# Fitting a minibinder to an exposed strand on a Pseudomonas protein

An exposed β-strand poses a mixed chemical problem: its backbone needs hydrogen-bond partners, while its greasy side chains lie among polar and charged groups that are costly to strip of water. Such is the site on this target, a transporter substrate-binding domain-containing protein from Pseudomonas.

Target sequence: MTGQAAEQLPLYLMEVPPITINQPERKGIVGDVTLEALRRAGFAYQLVVVPSPRALAVVPELRDTLIIPLARLPEREANFTWIAEIVRVERAFYTRARRLGSFAEASGLRSIAVSRGSAGHSILLARGFAPAQIVEVNQGPSALHMVRAGRVDAWYNPVLEAELLQRQEGGLHLVQSELLGSTAQYLACSRRCDRRLVERLAAAVQSMREDGSLERIEAGYPRH

Starting minibinder, 84 residues: MYELLENVIYIFDLYPDGDEFSDNYLTVEADTYRPEDPDGDIVYYAKIKVFDPKGKEIKASKKDKEMLRDELKKMYGADFDFEF

Computed backbone of the complex, before any changes:
């Protein structure tokens, strides 16, 4: 154990079930992988459960502070240190009746809900959607409720989370579009991040790929 | 089944006017501990800090404390109580 092992690394967890969750025995796909990587690398941690917008605003300016799950996007490249890709996340539009087949078809919608701090906002802007078309809402079931109520035309979200939320809420099951938009979800760190911490955690995640434990963790969560 | 002792810091915003789009909010930092004993009532022990929108730590009013207790109970369910 090094002298730094007594120091707890802040681990900012943005909840995006089942990718990340905060339960006593389960932290989601990315959460479980991250905690095992920390154990293998010999680092203690302090879990901080926090809304995405706040974590995204604060973590870049901290030091040696971990953040999960972080979608890797061009506009985020310089704000974070990228340690390891854990999984890829697929996204889709969710509508009341019309099945959308492309971003082009979706671009004709008047309003699309996305979660604040999610990659969805950036993806839609990069695809040429007007800011006025995009309605940011808090993480959780709000977007689902807004589409069901007709307050927005669609919800653009990670499929894993959208399917889980719909099962938990019950009621009208929305129509899923073709899969549109994929992002790599990372274990990342603040802009200022000790090189040794980065190297040891990246190696730990790689060892989990090689010995099958990453796949085993992923298999322990629903995949629709 | 009993639960392992767990220390988790929760950071969330509290909206006194009920409008989650408002710039008038408080940021709450709750440093929580989960007991391991399943035989009794489960009580989370929480140390609470409250901040204004500019990040300055402030002293929560009695009304704010009542809102915080209610919100924390929603977060942890009906089977959990918090001490401030």
């Amino acid at each position: 154990m090094t002298g730094q092992a007594a120091e707890q690394l802040p681990l900012y967890l943005m909840e995006v079930p089942p990718i990340t969750i905060n339960q006593p025995e389960r932290k989601g796909i990315v959460g479980d992988v991250t905690l095992e990587a920390l154990r293998r690398a010999g680092f203690a941690y302090q879990l901080v459960v926090v809304p995405s917008p706040r974590a995204l605003a604060v973590v870049p300016e901290l030091r040696d502070t971990l953040i999960i799950p972080l979608a890797r996007l061009p506009e985020r490249e310089a704000n974070f240190t990228w340690i390891a890709e854990i999984v890829r996340v697929e996204r889709a539009f969710y509508t009341r009746a019309r099945r959308l087949g492309s971003f082009a078809e979706a671009s004709g919608l008047r309003s699309i809900a996305v979660s604040r701090g999610s990659a969805g906002h950036s993806i839609l802007l990069a695809r040429g959607f007007a800011p006025a078309q995009i309605v940011e809402v808090n993480q959780g079931p709000s977007a689902l409720h807004m589409v069901r109520a007709g307050r927005v035309d669609a919800w653009y979200n990670p499929v894993l989370e959208a399917e889980l939320l719909q099962r938990q809420e019950g009621g009208l099951h929305l129509v899923q579009s073709e899969l549109l938009g994929s992002t790599a979800q990372y274990l990342a760190c603040s802009r200022r991040c000790d090189r040794r911490l980065v190297e040891r955690l990246a190696a730990a995640v790689q060892s989990m790929r090689e010995d099958g434990s990453l796949e085993r963790i992923e298999a322990g969560y629903p995949r629709h | 089944m009993y639960e392992l002792l767990e220390n988790v810091i929760y950071i969330f915003d509290l909206y006194p006017d009920g409008d989650e789009f408002s710039d008038n909010y408080l940021t709450v930092e709750a440093d929580t501990y989960r007991p391991e004993d399943p035989d009794g009532d489960i009580v989370y022990y929480a140390k609470i800090k409250v901040f204004d929108p500019k990040g300055k730590e402030i002293k929560a009013s009695k009304k704010d404390k009542e809102m915080l207790r209610d919100e924390l109970k929603k977060m942890y369910g009906a089977d959990f109580d918090f001490e401030f």

Nothing here rests on a measured affinity; structures and outcomes alike are computed predictions.

In the starting model, the binder's first strand pairs with the target strand running from Q46 to V50. Each round makes one or more replacements in the template, meaning the best binder so far, and is judged against it.

## Round 1: N7D

Would N7D strengthen the binder's grip on the target?

Prediction: No, it weakens the grip. Binder N7, in the first strand, has a backbone hydrogen bond with target Q46, and aspartate keeps it. The contacts do not explain the loss, though the added negative charge may play a part. The template keeps N7.

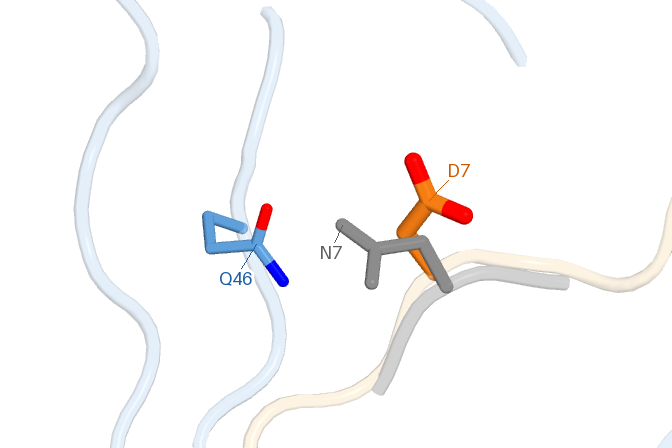
N7D beside target Q46, with the old side chain gray, the new one orange and the target blue. Throughout, dashed lines are the polar contacts of just the one model drawn; only those that persist from model to model count as bonds in the text.

## Round 2: I9Q

Is I9Q bad news for binding?

Prediction: Yes, binding suffers badly. Binder I9 rests against target Q46 and V48 while its backbone pairs with target L47 and V49. The variant cannot be placed reliably, so its contacts are unknown. A polar amide probably makes a poor substitute for a greasy, strand-favoring side chain here. I9 stays.

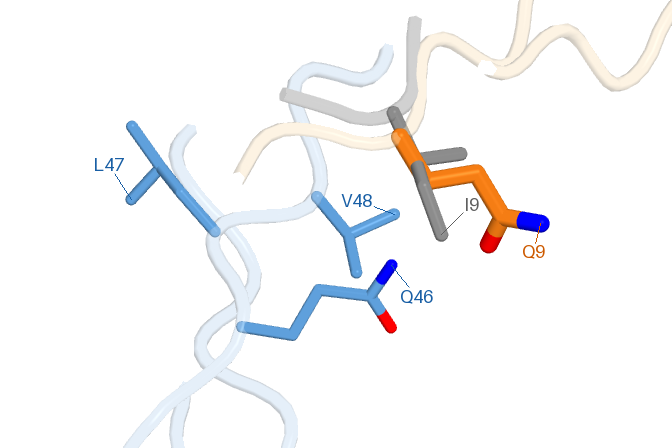
I9Q with target Q46, L47 and V48.

## Round 3: E6D, Y10D and I11V

What's the verdict on E6D, Y10D and I11V together?

Prediction: Unfavorable, with much weaker binding. In the template's first strand, E6 forms a salt bridge with target K27, Y10 hydrogen-bonds to target N22 and covers V49, and I11 lies against target V48, V50 and R54. All three side chains shrink, and no dependable binding arrangement emerges. Lost reach is a plausible cause, but no single replacement can be blamed. None is kept.

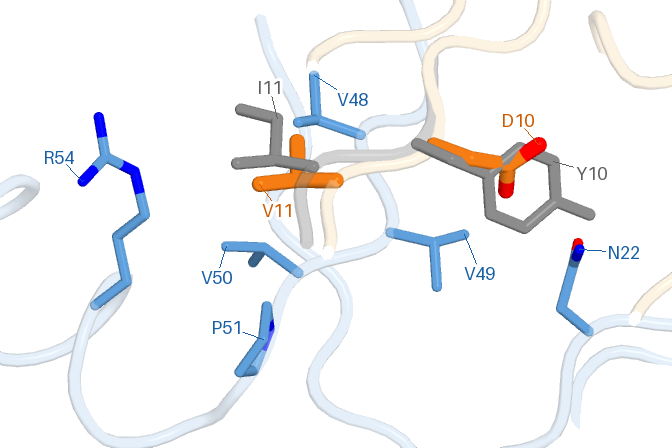
I11V and Y10D overlaid on the template's pose, with target N22, V48 to P51, and R54.

## Round 4: M75S

Does M75S cost us anything in binding?

Prediction: No, it gains a great deal. Binder M75, in the helix, has no lasting target contact, and serine only grazes target N22 and Q23. Elsewhere, binder I11 gains target P51, while binder E20 meets target V137 and trades a hydrogen bond to target N138 for one to S142. Removing bulk may let the whole binder settle better. M75S enters the template.

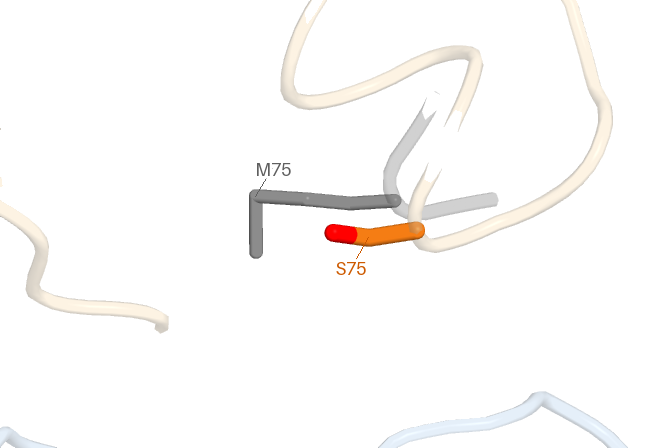
M75S, with no target residue near enough to draw.

## Round 5: Y15L

Would Y15L tighten the binder's hold?

Prediction: No, binding stays roughly where it was. Binder Y15, in a loop, hydrogen-bonds to target N138, whereas leucine finds no stable partner. The binder shifts, and its E20 loses contacts with target V137 and N138. In return, binder E6, Y10 and S22 gain contacts with target P24, N22 and R54, respectively. These changes may simply cancel. The template keeps Y15.

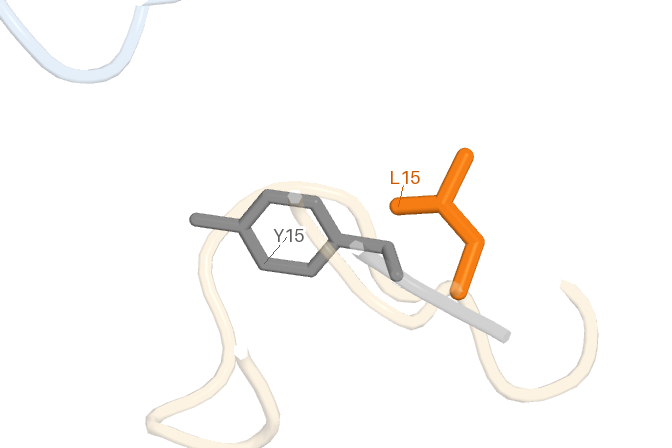
Y15L, with no target residue within drawing range.

## Round 6: V8T, I11R and D13A

Are V8T, I11R and D13A bad news for binding?

Prediction: Yes, binding suffers severely. Along the template's first strand, V8 touches target L47 and V49, I11 touches target V50 and P51, and D13 forms a salt bridge with target R54. The variant has no trustworthy pose. Removing an acid and adding an arginine near target R54 could cause repulsion, and threonine makes a greasy contact more polar, but these effects cannot be separated. The template is unchanged.

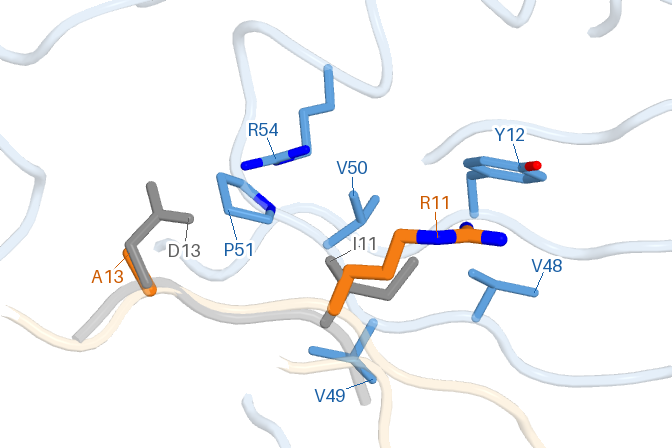
I11R and D13A overlaid on the template's pose, with target Y12, V48 to P51, and R54.

## Round 7: I9L, Y10N and R34S

What's the verdict on I9L, Y10N and R34S?

Prediction: Unfavorable, with far weaker binding. Binder L9 preserves the backbone pairing and the contact with target V48, but no longer leans on Q46. Binder N10 hydrogen-bonds to target N22, giving up tyrosine's contact with V49. In the binder's second strand, S34 loses arginine's packing against target P24 and salt bridge with E25. Binder Y76 picks up target P24, apparently too little to offset the combined losses. All three are dropped.

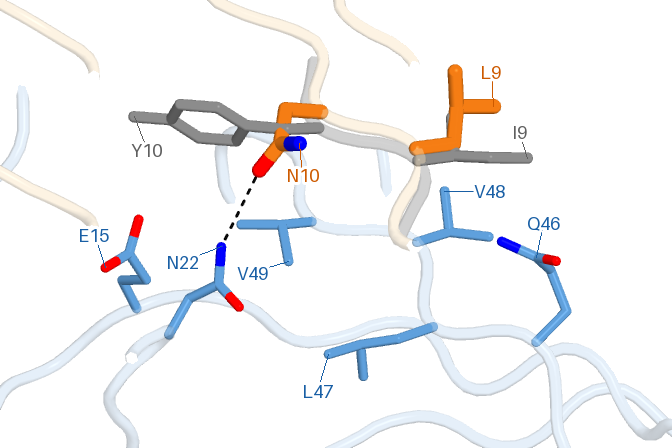
I9L and Y10N with target E15, N22 and Q46 to V49.

## Round 8: L68I and F82Y

Do L68I and F82Y cost any binding?

Prediction: No, they gain binding. Binder position 68 is in the helix and 82 in the fourth strand, and neither holds a target contact before or after. Binder Y44 newly rests on target P24. A subtle adjustment of the fold is possible, but the contacts offer no direct explanation. Both replacements join the template.

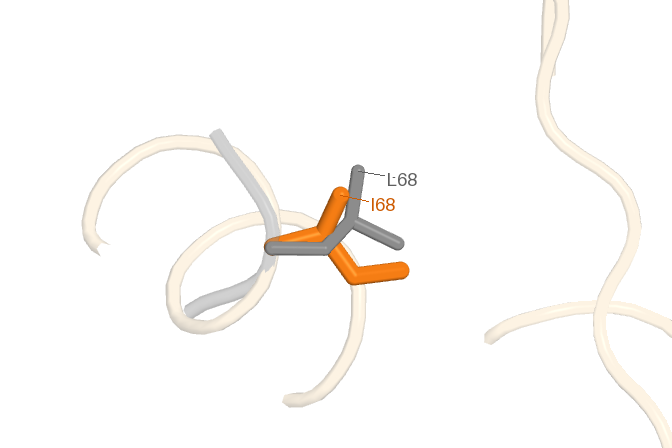
L68I, with no target residue close enough to show.

## Round 9: F12I, P35L and F51Y

Would F12I, P35L and F51Y strengthen the grip?

Prediction: Yes, they strengthen binding. They sit in the binder's first, second and third strands. Binder F12 only brushes target P51, and none of the new side chains engages the target steadily. Elsewhere, binder V8 gains packing and Y10 a hydrogen bond with target N22, and binder S75 hydrogen-bonds to target E15. Binder Y44 loses its packing with target P24, and binder Y76 its hydrogen bond to target N22. The benefit seems indirect, and the three are carried forward together.

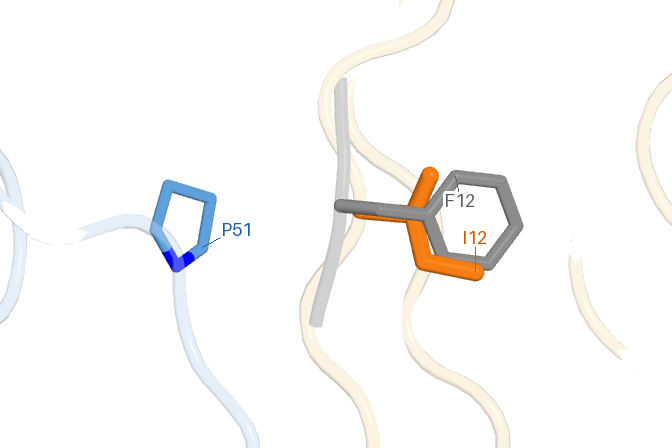
F12I beside target P51.

## Round 10: Y10T and I11E

Real talk, are Y10T and I11E bad news?

Prediction: Yes, binding falls sharply. Binder T10 loses tyrosine's hydrogen bond to target N22 and scarcely reaches V49. Binder E11 gains a salt bridge with target R54 but lacks isoleucine's backbone pairing with V49. The binder shifts, and its D13 loses its own bridge to target R54. The new charge pair thus seems merely to displace an existing one while the strand pairing frays. Neither replacement is kept.

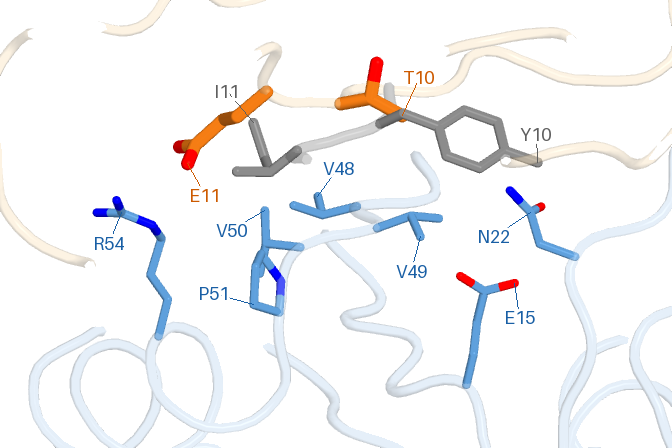
I11E and Y10T with target E15, N22, V48 to P51, and R54.

## Round 11: E20L

What's the verdict on E20L?

Prediction: Unfavorable, with weaker binding. From a loop, binder E20 forms a salt bridge with target R116, lies against V137 and N138, and hydrogen-bonds to N138 and S142. Leucine maintains none of this. The patch appears to suit a carboxylate, which both balances charge and accepts hydrogen bonds. E20 stays.

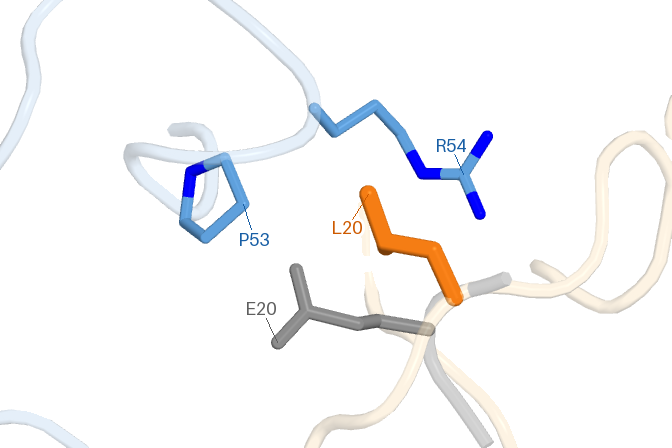
E20L, with the template overlaid on the variant's pose and target P53 and R54 drawn.

## Round 12: E6K

Does E6K cost us anything in binding?

Prediction: Yes, much binding is lost. The salt bridge from binder E6 to target K27 gives way to two neighboring positive charges. Contacts also vanish between binder V8, E20 and R34 and target N22, R116 and P24, respectively. Exchanging attraction for repulsion probably unsettles the wider interface. The template keeps E6.

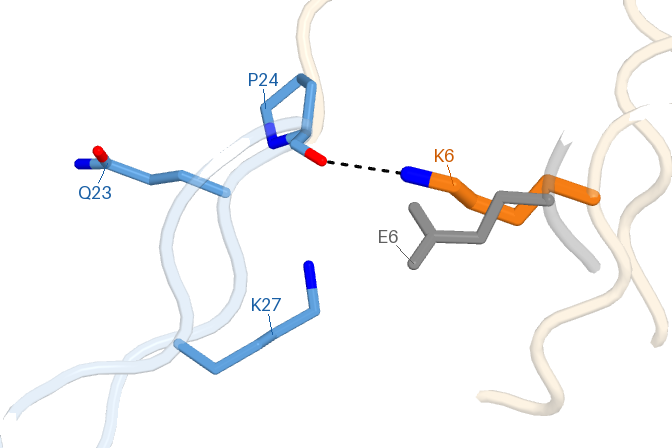
E6K with target Q23, P24 and K27.

## Round 13: S75L

Would S75L strengthen the binder's hold?

Prediction: No, it greatly weakens the grip. Binder S75 hydrogen-bonds to target E15, while leucine cannot and only skims target N22. The binder's adjacent Y76 also loses its packing with target N22 and Q23. Like methionine earlier, leucine seems too bulky and greasy for this polar spot. S75 stays.

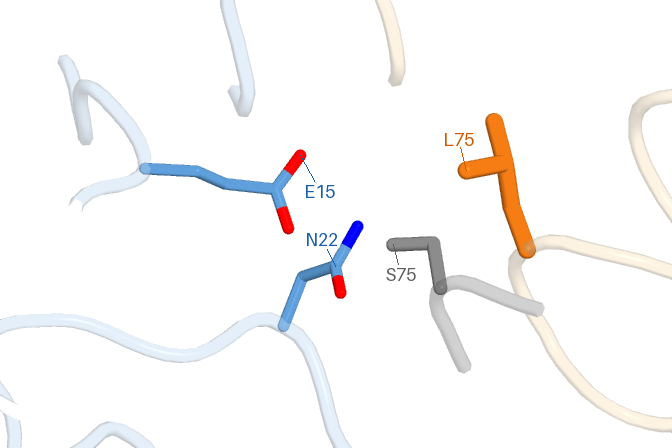
S75L with target E15 and N22.

## Round 14: E6G

Is E6G bad news for binding?

Prediction: Yes, binding suffers heavily. Glycine loses the bridge to target K27, and binder V8 and S75 lose their contacts with target N22 and E15. Since glycine brings no repelling charge, the missing salt bridge may account for much of the E6K result too, although glycine's flexibility could also loosen the strand. E6 remains.

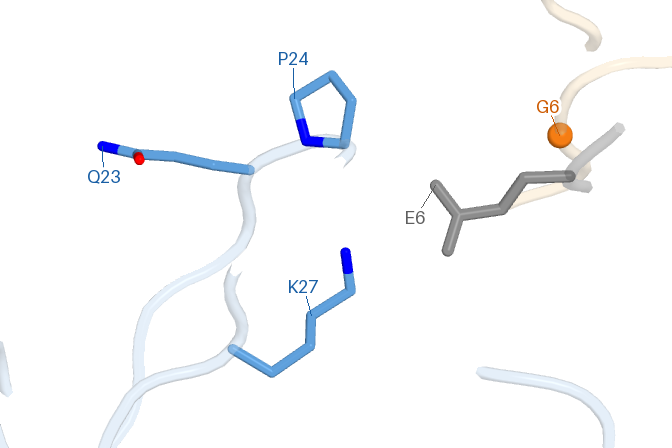
E6G with target Q23, P24 and K27.

## Round 15: I11R and E20D

What's the verdict on I11R with E20D?

Prediction: Unfavorable, with much weaker binding. The binder moves, and its R11 retains neither isoleucine's backbone pairing with target V49 nor its packing against V50, P51 and R54. Binder D20 loses glutamate's whole network around target R116, N138 and S142. Arginine may be repelled by target R54 and aspartate may be too short, but this round isolates neither effect. Both are dropped.

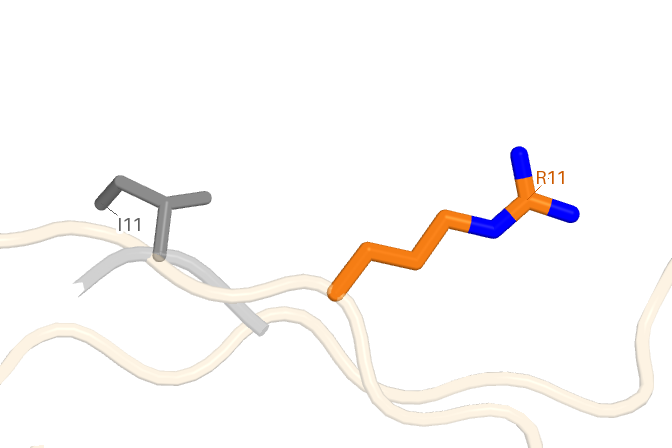
I11R, with no target residue near enough to draw.

## Round 16: S75E

Does S75E cost any binding?

Prediction: Yes, a great deal is lost. In place of serine's hydrogen bond, glutamate puts a negative charge beside target E15. Farther away, binder E20 loses its contact with target V137 and its bond to the N138 backbone. Repulsion likely adds to the problem of size suggested by methionine and leucine. The template keeps S75.

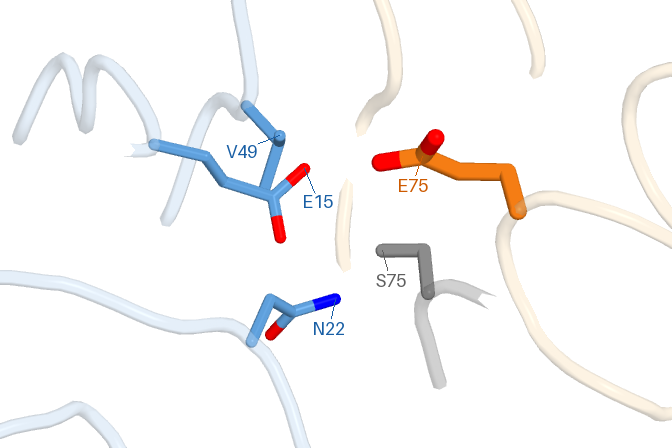
S75E with target E15, N22 and V49.

## Round 17: I11F, D13S and Y44K

Would I11F, D13S and Y44K strengthen the grip?

Prediction: No, they weaken it greatly. Binder F11 still pairs with target V49 and packs against V50 and R54, meeting V48 instead of P51. Binder S13 loses the salt bridge to target R54, and binder T27 its hydrogen bond to that arginine. In the third strand, binder K44 gives up tyrosine's faint touch on target P24. A looser hold on target R54 may matter, so phenylalanine cannot be singled out. None is kept.

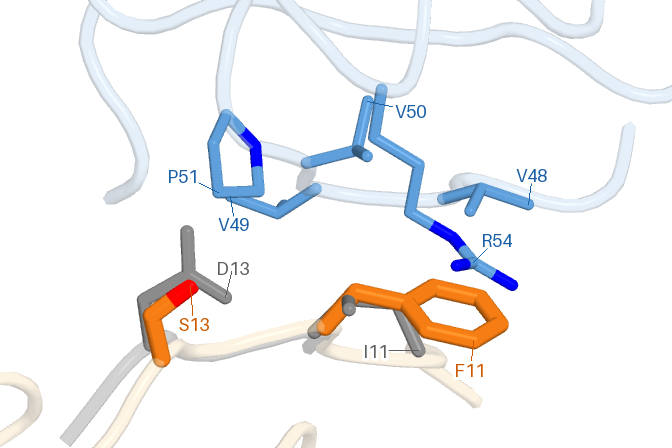
I11F and D13S with target V48 to P51 and R54.

## What this target wants from a binder

The best design carries F12I, P35L, F51Y, L68I, M75S and F82Y, and is predicted to bind far better than the start.

Its sequence: MYELLENVIYIIDLYPDGDEFSDNYLTVEADTYRLEDPDGDIVYYAKIKVYDPKGKEIKASKKDKEMIRDELKKSYGADFDYEF

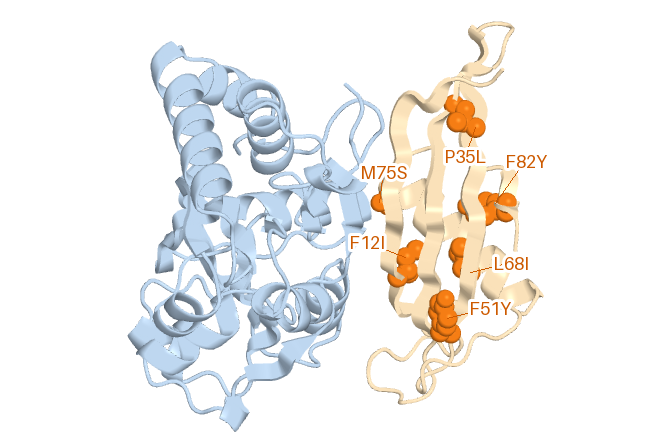
The whole final complex, with the target pale blue, the binder pale orange and side chains that differ from the start as orange spheres.

The predictions favor a binder strand that pairs with target L47 and V49, carrying hydrophobic V8, I9 and I11, plus Y10 to cover target V49 and hydrogen-bond to N22. Of these binder residues, only I9 is tested alone.

Around that strand they favor matched charges: binder E6 for target K27, and binder E20 for target R116 and its polar neighbors. Combined replacements also suggest keeping binder D13 for target R54 and binder R34 for target E25. At binder position 75, near target E15, they prefer small, polar serine.

They disfavor polar or charged replacements in the strand's greasy center, removal of the interface acids, and larger or acidic side chains at binder position 75. Every predicted gain comes from changing positions with little or no direct target contact, so such positions are worth exploring while the main contacts are preserved.